Interviewer: The target is a HigB family toxin from a Pseudomonas type II toxin-antitoxin system, with this sequence: MRLIGREKLTPLQGKGDRAEKWLRGWVAEIISAHWKQPADVNEQFPNSSLKGDGVFHFPVESCGVAIQLMIAFPQGVALITDLISEDKHEH

The starting binder is an antibody Fv: VH: EVQLLESGGGLVQPGGSLRLSCAASGFTSNPFLTMWVRQAPGKGLEWVSGIYVILGLPVYADSVKGRFTISRDNSKNTLYLQMNSLRAEDTAVYYCAYLFVDFSSDTLKEIWGQGTMVTVSS VL: DIQMTQSPSTLSASVGDRVTITCRASQSLSNWRAWYQQKPGKAPKLLIYKVTNLASGVPSRFSGSGSGTEFTLTISSLQPDDFATYYCQQHLRRVTFGQGTKVEIK

Computed backbone of the complex, before any changes:
Amino acid sequence: MRLIGREKLTPLQGKGDRAEKWLRGWVAEIISAHWKQPADVNEQFPNSSLKGDGVFHFPVESCGVAIQLMIAFPQGVALITDLISEDKHEH
Amino acid sequence: EVQLLESGGGLVQPGGSLRLSCAASGFTSNPFLTMWVRQAPGKGLEWVSGIYVILGLPVYADSVKGRFTISRDNSKNTLYLQMNSLRAEDTAVYYCAYLFVDFSSDTLKEIWGQGTMVTVSS
Amino acid sequence: DIQMTQSPSTLSASVGDRVTITCRASQSLSNWRAWYQQKPGKAPKLLIYKVTNLASGVPSRFSGSGSGTEFTLTISSLQPDDFATYYCQQHLRRVTFGQGTKVEIK
């Protein structure tokens, strides 16, 4: 996938070695991925949540933050659009 | 300064077609989202369609899916809405709008056109 | 399939009043929620984006708040320029507007 908007990840720098390592792995996996449909994303990232029409949340390891990614599957492009706080998770 | 000018509105019979244009001038960056929003006389706002420009991704409201086609000509800085199989309920003022997002400062700017009237009537 | 319901539909108020408009979404969503102001014969104007952020040039008497499925627009002290119709909006991939709230002079 072509990953765009990586500058949005800057606030996650310095959140600890575990989070930074997870993030580098996450970026590398997305760039290498060939996702054709939403199910492919959840197969590779079981903790990801589909929020609607190709928009996913990826919890960052022990940060209390999720990455919001908008995926255009036919175009093979993924855009980082937001960082979401998870401290108010609801059932 | 970005300025948007809609055109192509008018009177058309049910089942007919129109093509709306939104000419943009004066901007120095690509918009994040370009969209059409309509408002029936005396009614509220209804989103019609949009293009996420970086993604090349068109999206549609359910009410217009299969009948309307959004497109963009980057060389002319023009957004289009092709409207087919028009119905009386499509009668509205149609606005174009451009959303600009600076992800590093998390700021938004939104520019709207003046609107163009579409009337679908026998 | 997101539905957006505003309350109230019409509000009568005087200059200086505190005004609150509530928007309820059918589902909990991302933080991409906004408030718009529209005056007759004019295009909508963005007031608040991402729940709490004021758009450029918007007076500080406007504020936004909310979490989960409910979010609000507050005008702390209503001014003559604020008599207008207000729309909430939610943006994930598709865009949805509320039905509008008309703020009228009492």
């Amino acid at each position: 996938m072509r990953l765009i908007g990586r500058e949005k990840l800057t606030p996650l720098q310095g959140k600890g070695d575990r989070a930074e390592k997870w993030l580098r792995g996450w970026v590398a996996e997305i760039i290498s991925a060939h996702w054709k449909q939403p199910a492919d994303v959840n197969e590779q990232f079981p903790n990801s949540s589909l929020k609607g029409d190709g928009v996913f949340h990826f919890p960052v390891e022990s940060c209390g933050v999720a990455i919001q990614l908008m995926i255009a599957f036919p175009q093979g492009v993924a855009l980082i659009t937001d960082l979401i706080s998870e401290d108010k998770h609801e059932h | 300064e970005v300025q948007l000018l809609e055109s192509g509105g008018g009177l058309v019979q049910p089942g007919g077609s129109l093509r709306l244009s939104c000419a943009a001038s004066g901007f120095t960056s690509n918009p994040f989202l370009t969209m059409w929003v309509r408002q029936a006389p005396g009614k509220g706002l209804e989103w019609v369609s949009g293009i996420y420009v970086i993604l090349g991704l068109p999206v549609y409201a359910d009410s217009v899916k299969g009948r309307f086609t959004i497109s963009r000509d980057n060389s002319k800085n023009t957004l289009y809405l092709q409207m087919n199989s028009l119905r009386a309920e499509d009668t509205a003022v149609y606005y174009c709008a451009y959303l600009f997002v600076d992800f590093s400062s998390d700021t938004l700017k939104e520019i709207w056109g003046q609107g163009t009237m579409v009337t679908v009537s026998s | 399939d997101i539905q957006m319901t505003q309350s109230p539909s019409t509000l009568s108020a005087s200059v200086g009043d505190r005004v609150t408009i509530t928007c309820r979404a059918s589902q909990s969503l991302s933080n991409w929620r906004a408030w718009y102001q529209q005056k007759p014969g004019k295009a909508p104007k963005l007031l608040i984006y991402k729940v709490t952020n004021l758009a450029s040039g918007v007076p500080s008497r406007f504020s936004g708040s909310g979490s989960g499925t409910e979010f609000t627009l507050t005008i702390s002290s209503l001014q003559p320029d604020d008599f207008a119709t207000y729309y909430c909006q939610q943006h994930l991939r598709r865009v949805t507007f509320g039905q509008g709230t008309k703020v009228e002079i009492k």

Where does it sit?

Designer: On a site made mostly of strands, where the target's hydrophobic I4, V55, M70, V77 and L79 lie near the charged K8, D53 and D82. Numbering runs sequentially along each chain, without an antibody scheme. All structures and binding effects here are computed predictions, with no laboratory measurement behind them.

Interviewer: What happens with heavy-chain Y52I and L57P?

Designer: The mutant is predicted to bind far worse. In the starting design, which is the parent sequence for now, heavy-chain Y52 rests against target M70, and heavy-chain L57 against target A72. The mutant cannot be placed reliably. Losing the aromatic ring or constraining the loop with proline could each be responsible.

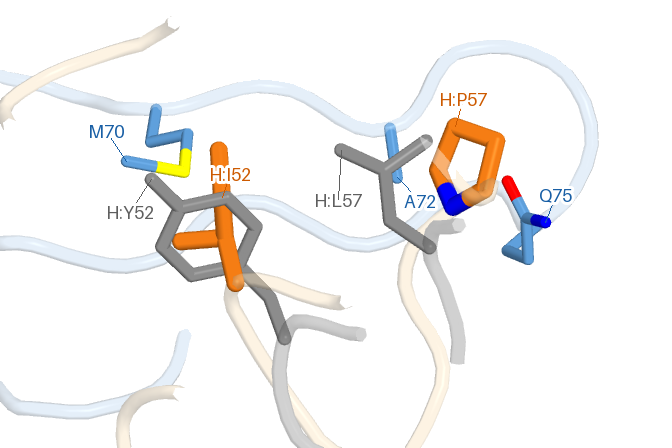
Heavy-chain Y52I and L57P are overlaid on the parent pose, with old side chains gray, new ones orange, and target M70, A72 and Q75 blue. Throughout, dashed lines are the polar contacts of just the one model drawn; the text counts only contacts that most of the models share.

Interviewer: And light-chain R93E with R94K?

Designer: That pair is predicted to destabilize the complex severely. Light-chain R93 hydrogen-bonds to the backbone of target D53 and I71, while light-chain R94 forms a salt bridge with that aspartate. No dependable pose emerges afterward. Glutamate cannot donate those hydrogen bonds and may be repelled, though the lysine could also contribute.

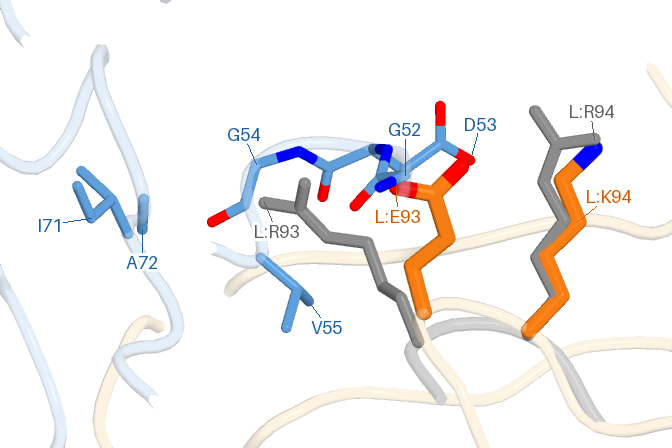
Light-chain R93E and R94K are overlaid on the parent pose near target D53, G54 and I71.

Interviewer: How about heavy-chain I54W and F103V?

Designer: This is expected to be a much weaker binder. Heavy-chain I54 normally meets target I4, and heavy-chain F103 lies against target K8 and T81. The new contacts are uncertain, but tryptophan may crowd one spot while valine leaves the other underfilled.

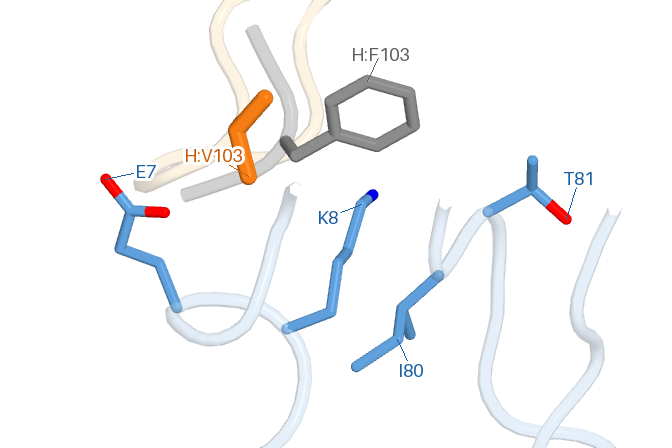
Heavy-chain F103V is shown beside target K8 and T81.

Interviewer: What do light-chain S30N and L92W do?

Designer: Together they underperform badly in silico. Light-chain S30 only grazes target Q68, whereas light-chain L92 sits against target V55. Tryptophan may be too bulky there, but with paired swaps and no trustworthy pose, that remains a guess.

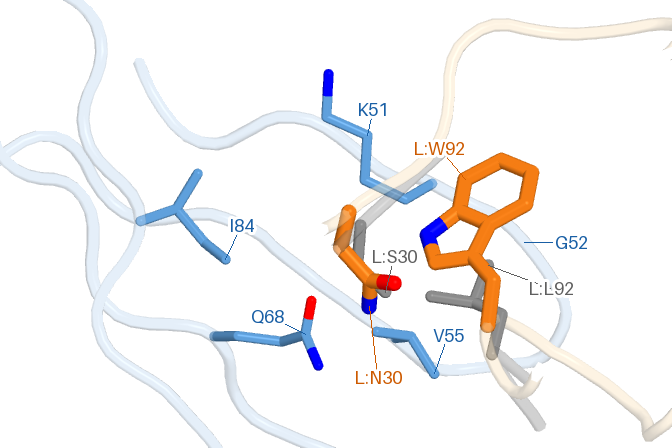
Light-chain S30N and L92W are overlaid on the parent pose near target K51, V55 and Q68.

Interviewer: Light-chain V51I and T52S?

Designer: They are predicted to be harmless, with no real gain, so the parent sequence stays. Neither position keeps in contact with the target before or after, which may explain why these conservative swaps are tolerated. Elsewhere, the backbone hydrogen bond from heavy-chain G56 to target Q75 disappears without evident cost.

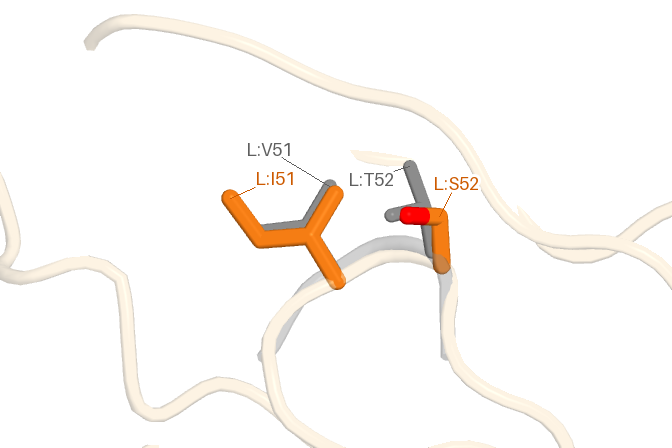
Light-chain V51I and T52S are shown with the parent overlaid on the new pose and no target residue nearby.

Interviewer: What about heavy-chain P31V with F100H?

Designer: Predicted binding is far worse. Neither original residue touches the target consistently, and the mutant's placement is unresolved, so contacts don't explain this. Either residue might help shape the binding loops.

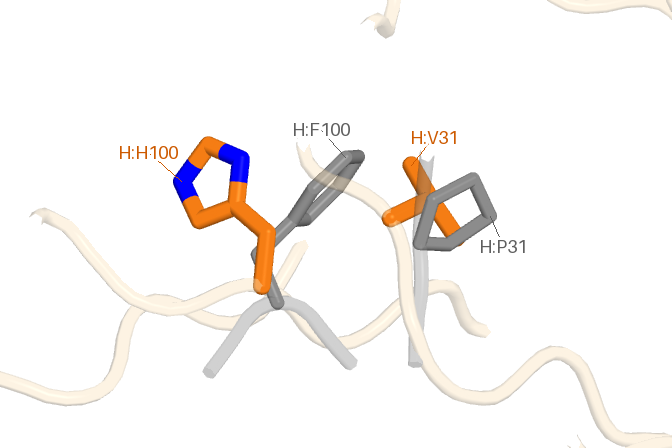
Heavy-chain P31V and F100H are overlaid on the parent pose, with no target residue close enough to draw.

Interviewer: And heavy-chain T34M with light-chain R93K?

Designer: This mutant outperforms in silico and becomes the parent sequence. The light-chain lysine keeps arginine's hydrogen bond to the backbone of target I71 and still leans on D53. It gives up the bond to target D53 and contact with G54, but now meets M70. Light-chain W32 gains contact with target T81, light-chain K50 is no longer close to the like-charged target K8, and heavy-chain G56 loses its bond to target Q75. Heavy-chain position 34 has no steady target contact either way, yet could act indirectly, so neither swap earns sole credit.

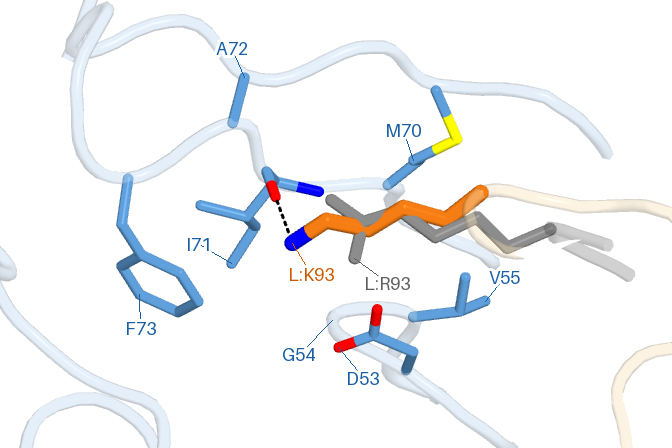
Light-chain R93K is shown with target D53, G54, M70 and I71.

Interviewer: How do heavy-chain F103E and light-chain R94K fare?

Designer: They are predicted to be very harmful. In the parent sequence, heavy-chain F103 covers target K8 and T81 and makes a backbone hydrogen bond to that lysine, while light-chain R94 lies against target D53. Glutamate might seem a natural partner for lysine, but no reliable complex results. Losing the ring's broad surface may matter, although the light-chain swap appears in an earlier losing pair too.

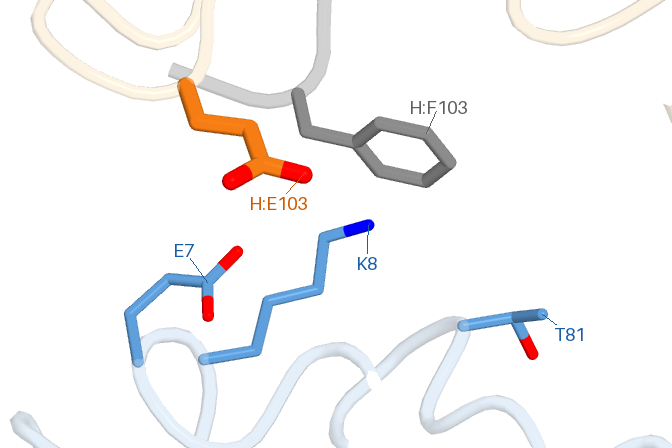
Heavy-chain F103E is shown near target E7, K8 and T81.

Interviewer: Light-chain Q27N and K50E?

Designer: A far weaker binder is expected. Light-chain Q27 merely brushes target G52, but light-chain K50 forms a salt bridge with target D82. The mutant's pose is uncertain; the likeliest problem is that reversing the charge turns attraction into repulsion.

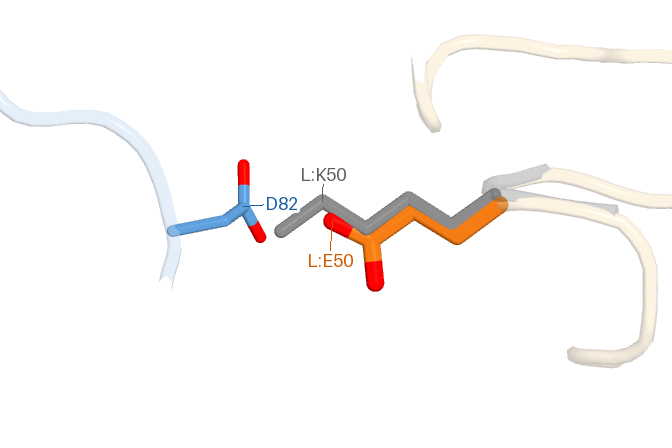
Light-chain K50E is overlaid on the parent pose beside target D82.

Interviewer: What comes of light-chain W32I and L92Y?

Designer: They are predicted to destabilize the complex greatly. Light-chain W32 contacts target T81 and hydrogen-bonds to D82, and light-chain L92 nestles among target V55, M70 and T81. The new contacts can't be assigned. Isoleucine lacks tryptophan's side-chain hydrogen-bond donor, and tyrosine may bring a hydroxyl into a largely nonpolar patch.

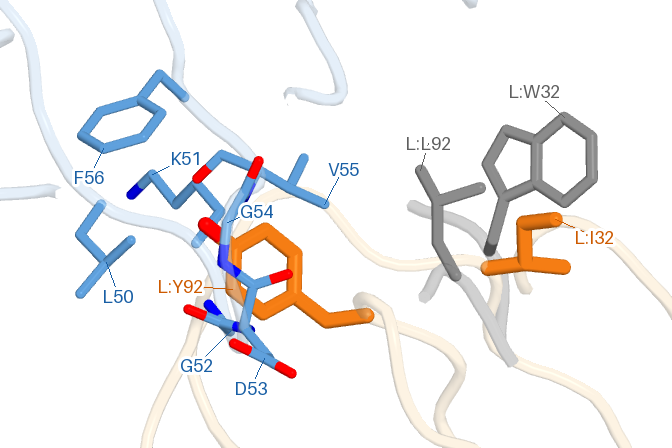
Light-chain W32I and L92Y are overlaid on the parent pose beside the target stretch from L50 to F56.

Interviewer: And heavy-chain G56L with light-chain S30H?

Designer: This mutant is predicted to bind better, and both swaps enter the parent sequence. Where glycine only skims target Q75, heavy-chain L56 makes a backbone hydrogen bond to it, so leucine may act through loop shape. Light-chain position 30 trades faint contacts with target K51, V55 and Q68 for faint ones with Q68 and I84.

The pose also shifts. Light-chain L92 reaches target K51, and light-chain K93 bonds to the backbone of target D53. In exchange, heavy-chain F103 stops resting on target K8, light-chain K50 nears that lysine again, and light-chain S28 loses its bonds to target K51 and G52. The gain can't be traced to either swap alone.

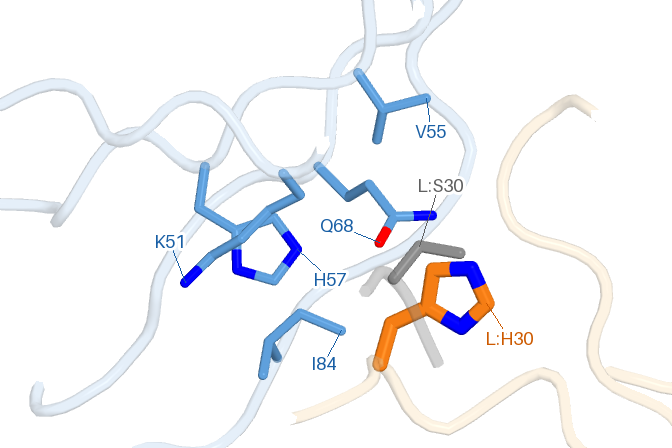
Light-chain S30H is shown among target K51, V55, Q68 and I84.

Interviewer: What about heavy-chain L55I and L56I?

Designer: The pair underperforms in silico by a wide margin. Heavy-chain L55 lies across target M70, V77 and L79, next to the backbone bond from heavy-chain L56 to target Q75. No convincing pose remains. Isoleucine is similarly hydrophobic but branches closer to the backbone, which may disturb the fit or the loop's turn.

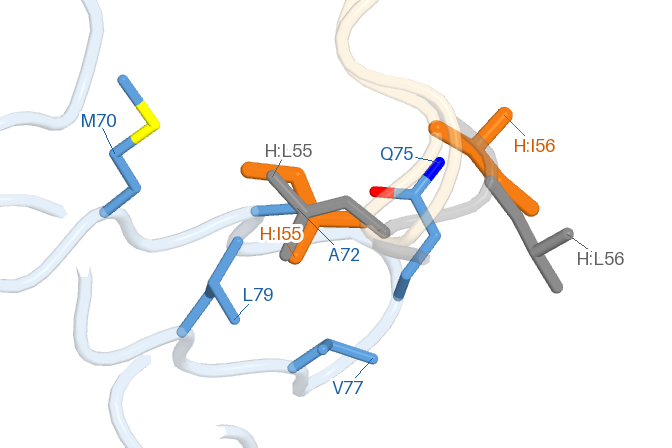
Heavy-chain L55I and L56I are shown with target M70, Q75, V77 and L79.

Interviewer: Light-chain L92F and K93P?

Designer: The mutant is expected to be a stronger binder and takes over as the parent sequence. Light-chain L92 touches target K51, G52 and V55; in the shifted pose, phenylalanine spreads over target G54, V55, M70 and I71, a largely nonpolar surface that plausibly suits its ring. Light-chain P93 stays against target D53 but loses lysine's hydrogen bond, perhaps compensating by stiffening the loop.

Heavy-chain Y52 and L55 leave target M70, and the leucine also leaves target L79. Meanwhile heavy-chain L57 meets target Q75, heavy-chain F103 returns to target K8, and light-chain I2 reaches target G52. The credit belongs to the pair.

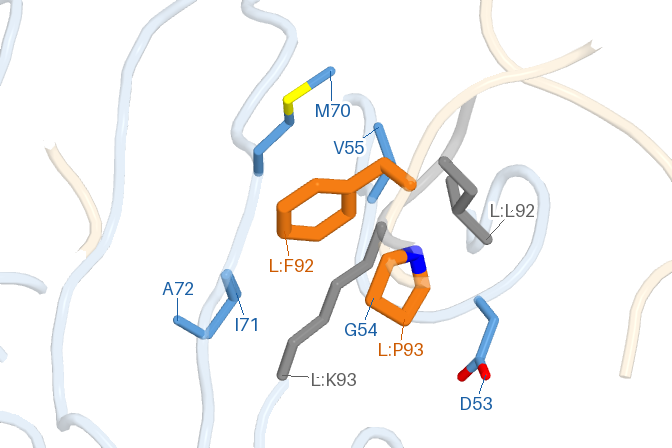
Light-chain L92F and K93P are shown near target D53, V55, M70 and I71, with the parent overlaid on the new pose.

Interviewer: How about heavy-chain T28I and light-chain H30S?

Designer: Binding is predicted to be much worse. In this parent sequence, light-chain H30 rests against target K51 and V55, whereas serine only grazes target Q68, D82 and I84. Heavy-chain position 28 has no steady target contact in either form. The pose moves, returning heavy-chain Y52 and L55 to target M70 while separating light-chain I2 from target G52. Histidine may help hold the parent's orientation.

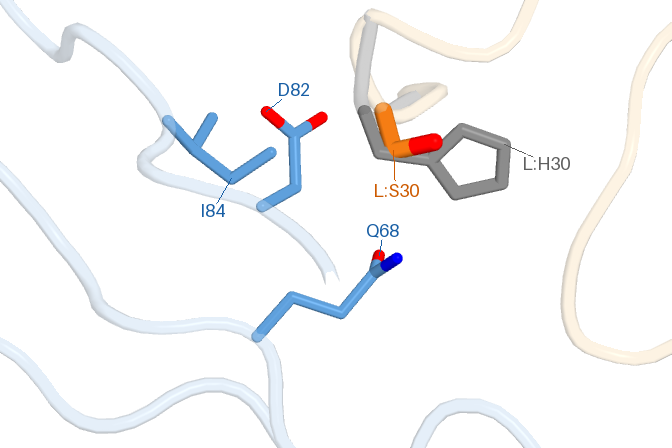
Light-chain H30S is shown near target Q68, D82 and I84, with the parent overlaid on the new pose.

Interviewer: And heavy-chain L56I with light-chain H30Y?

Designer: That combination is predicted to be very harmful. Heavy-chain I56 keeps the backbone bond to target Q75. Light-chain Y30 keeps contact with target K51 and V55 and adds hydrogen bonds to the backbone of K51 and G52, so local contacts don't explain the loss. The accompanying pose shift may, since light-chain I2 and Q27 leave target G52 and heavy-chain L57 leaves target Q75.

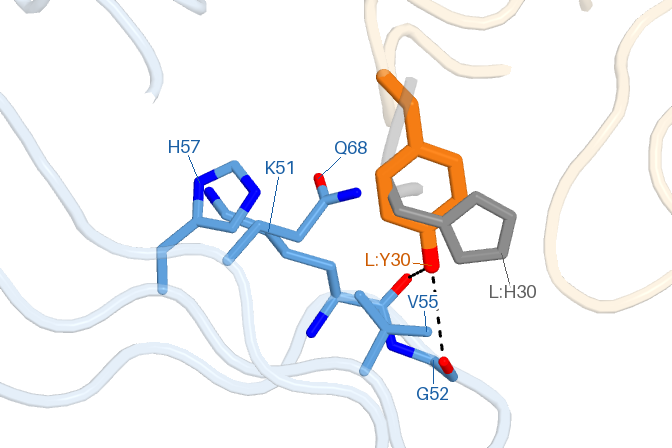
Light-chain H30Y is shown with target K51, G52 and V55.

Interviewer: What of light-chain H30S with A55Q?

Designer: It underperforms heavily in silico. Light-chain position 30 leaves target K51 and V55 for D82, while light-chain position 55 makes no lasting target contact before or after. As the binder moves, heavy-chain F103 loses its backbone bond to target K8 and its contact with target T81, which may add to the cost.

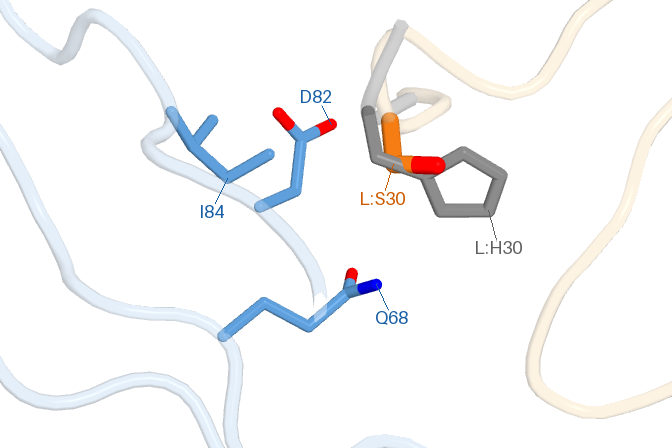
Light-chain H30S appears beside target Q68, D82 and I84, with the parent superimposed on the new pose.

Interviewer: And heavy-chain S29F with light-chain H30S?

Designer: This is expected to be a weaker binder, though the drop is less severe. Heavy-chain position 29 has no consistent target contact either way. Light-chain S30 again gives up target K51 and V55, only brushing Q68, D82 and I84 in a shifted pose. Since the swap to serine loses with each different partner, the missing histidine is the probable common cause.

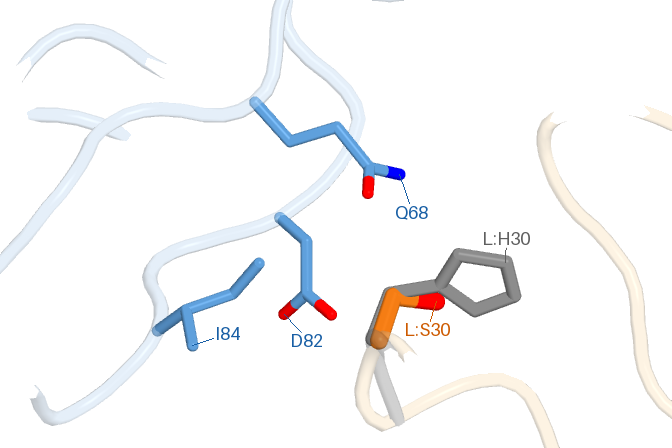
Target Q68, D82 and I84 are drawn around light-chain H30S, with the parent overlaid on the new pose.

Interviewer: Which design comes out best overall?

Designer: The one carrying heavy-chain T34M and G56L with light-chain S30H, L92F and R93P. It is predicted to bind far better than the start, with a confidently modelled interface. Its sequence is: VH: EVQLLESGGGLVQPGGSLRLSCAASGFTSNPFLMMWVRQAPGKGLEWVSGIYVILLLPVYADSVKGRFTISRDNSKNTLYLQMNSLRAEDTAVYYCAYLFVDFSSDTLKEIWGQGTMVTVSS VL: DIQMTQSPSTLSASVGDRVTITCRASQSLHNWRAWYQQKPGKAPKLLIYKVTNLASGVPSRFSGSGSGTEFTLTISSLQPDDFATYYCQQHFPRVTFGQGTKVEIK

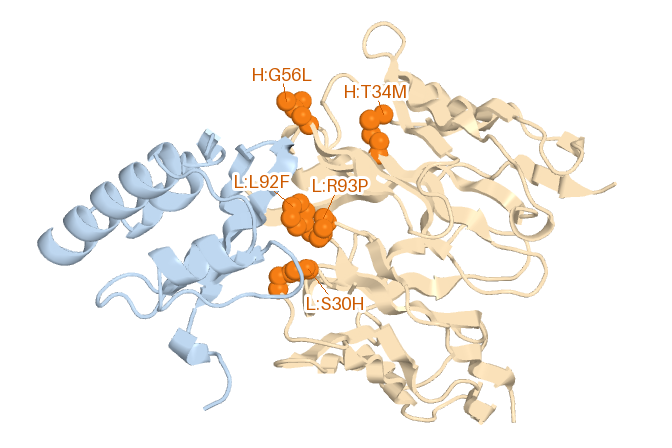
The whole final complex shows the target in pale blue, the binder in pale orange, and side chains that differ from the start as orange spheres.

Interviewer: So what does this target want from a binder?

Designer: The predictions favor nonpolar cover of its strands with polar partners at the edges, though paired swaps leave individual roles inferred. On the light chain, that means phenylalanine at 92 over target V55, M70 and I71, proline at 93 beside target D53, and histidine at 30 against target K51 and V55. Light-chain W32 and K50 give target D82 a hydrogen-bond donor and a positive charge.

Hydrophobic heavy-chain F32, I54, L55 and L57 meet target L79, I4, V77 and A72, respectively, and heavy-chain L56 makes a backbone bond to target Q75. Target K8 is served by the ring of heavy-chain F103 and the negative charge of heavy-chain D106.

The predictions argue against acidic swaps facing target D53 or D82, serine or tyrosine at light-chain 30, tryptophan or tyrosine at light-chain 92, isoleucine at heavy-chain 55 and 56, and removing the ring at heavy-chain 103. Overall fit appears to matter more than extra hydrogen bonds, and even loop residues that don't touch the target deserve caution.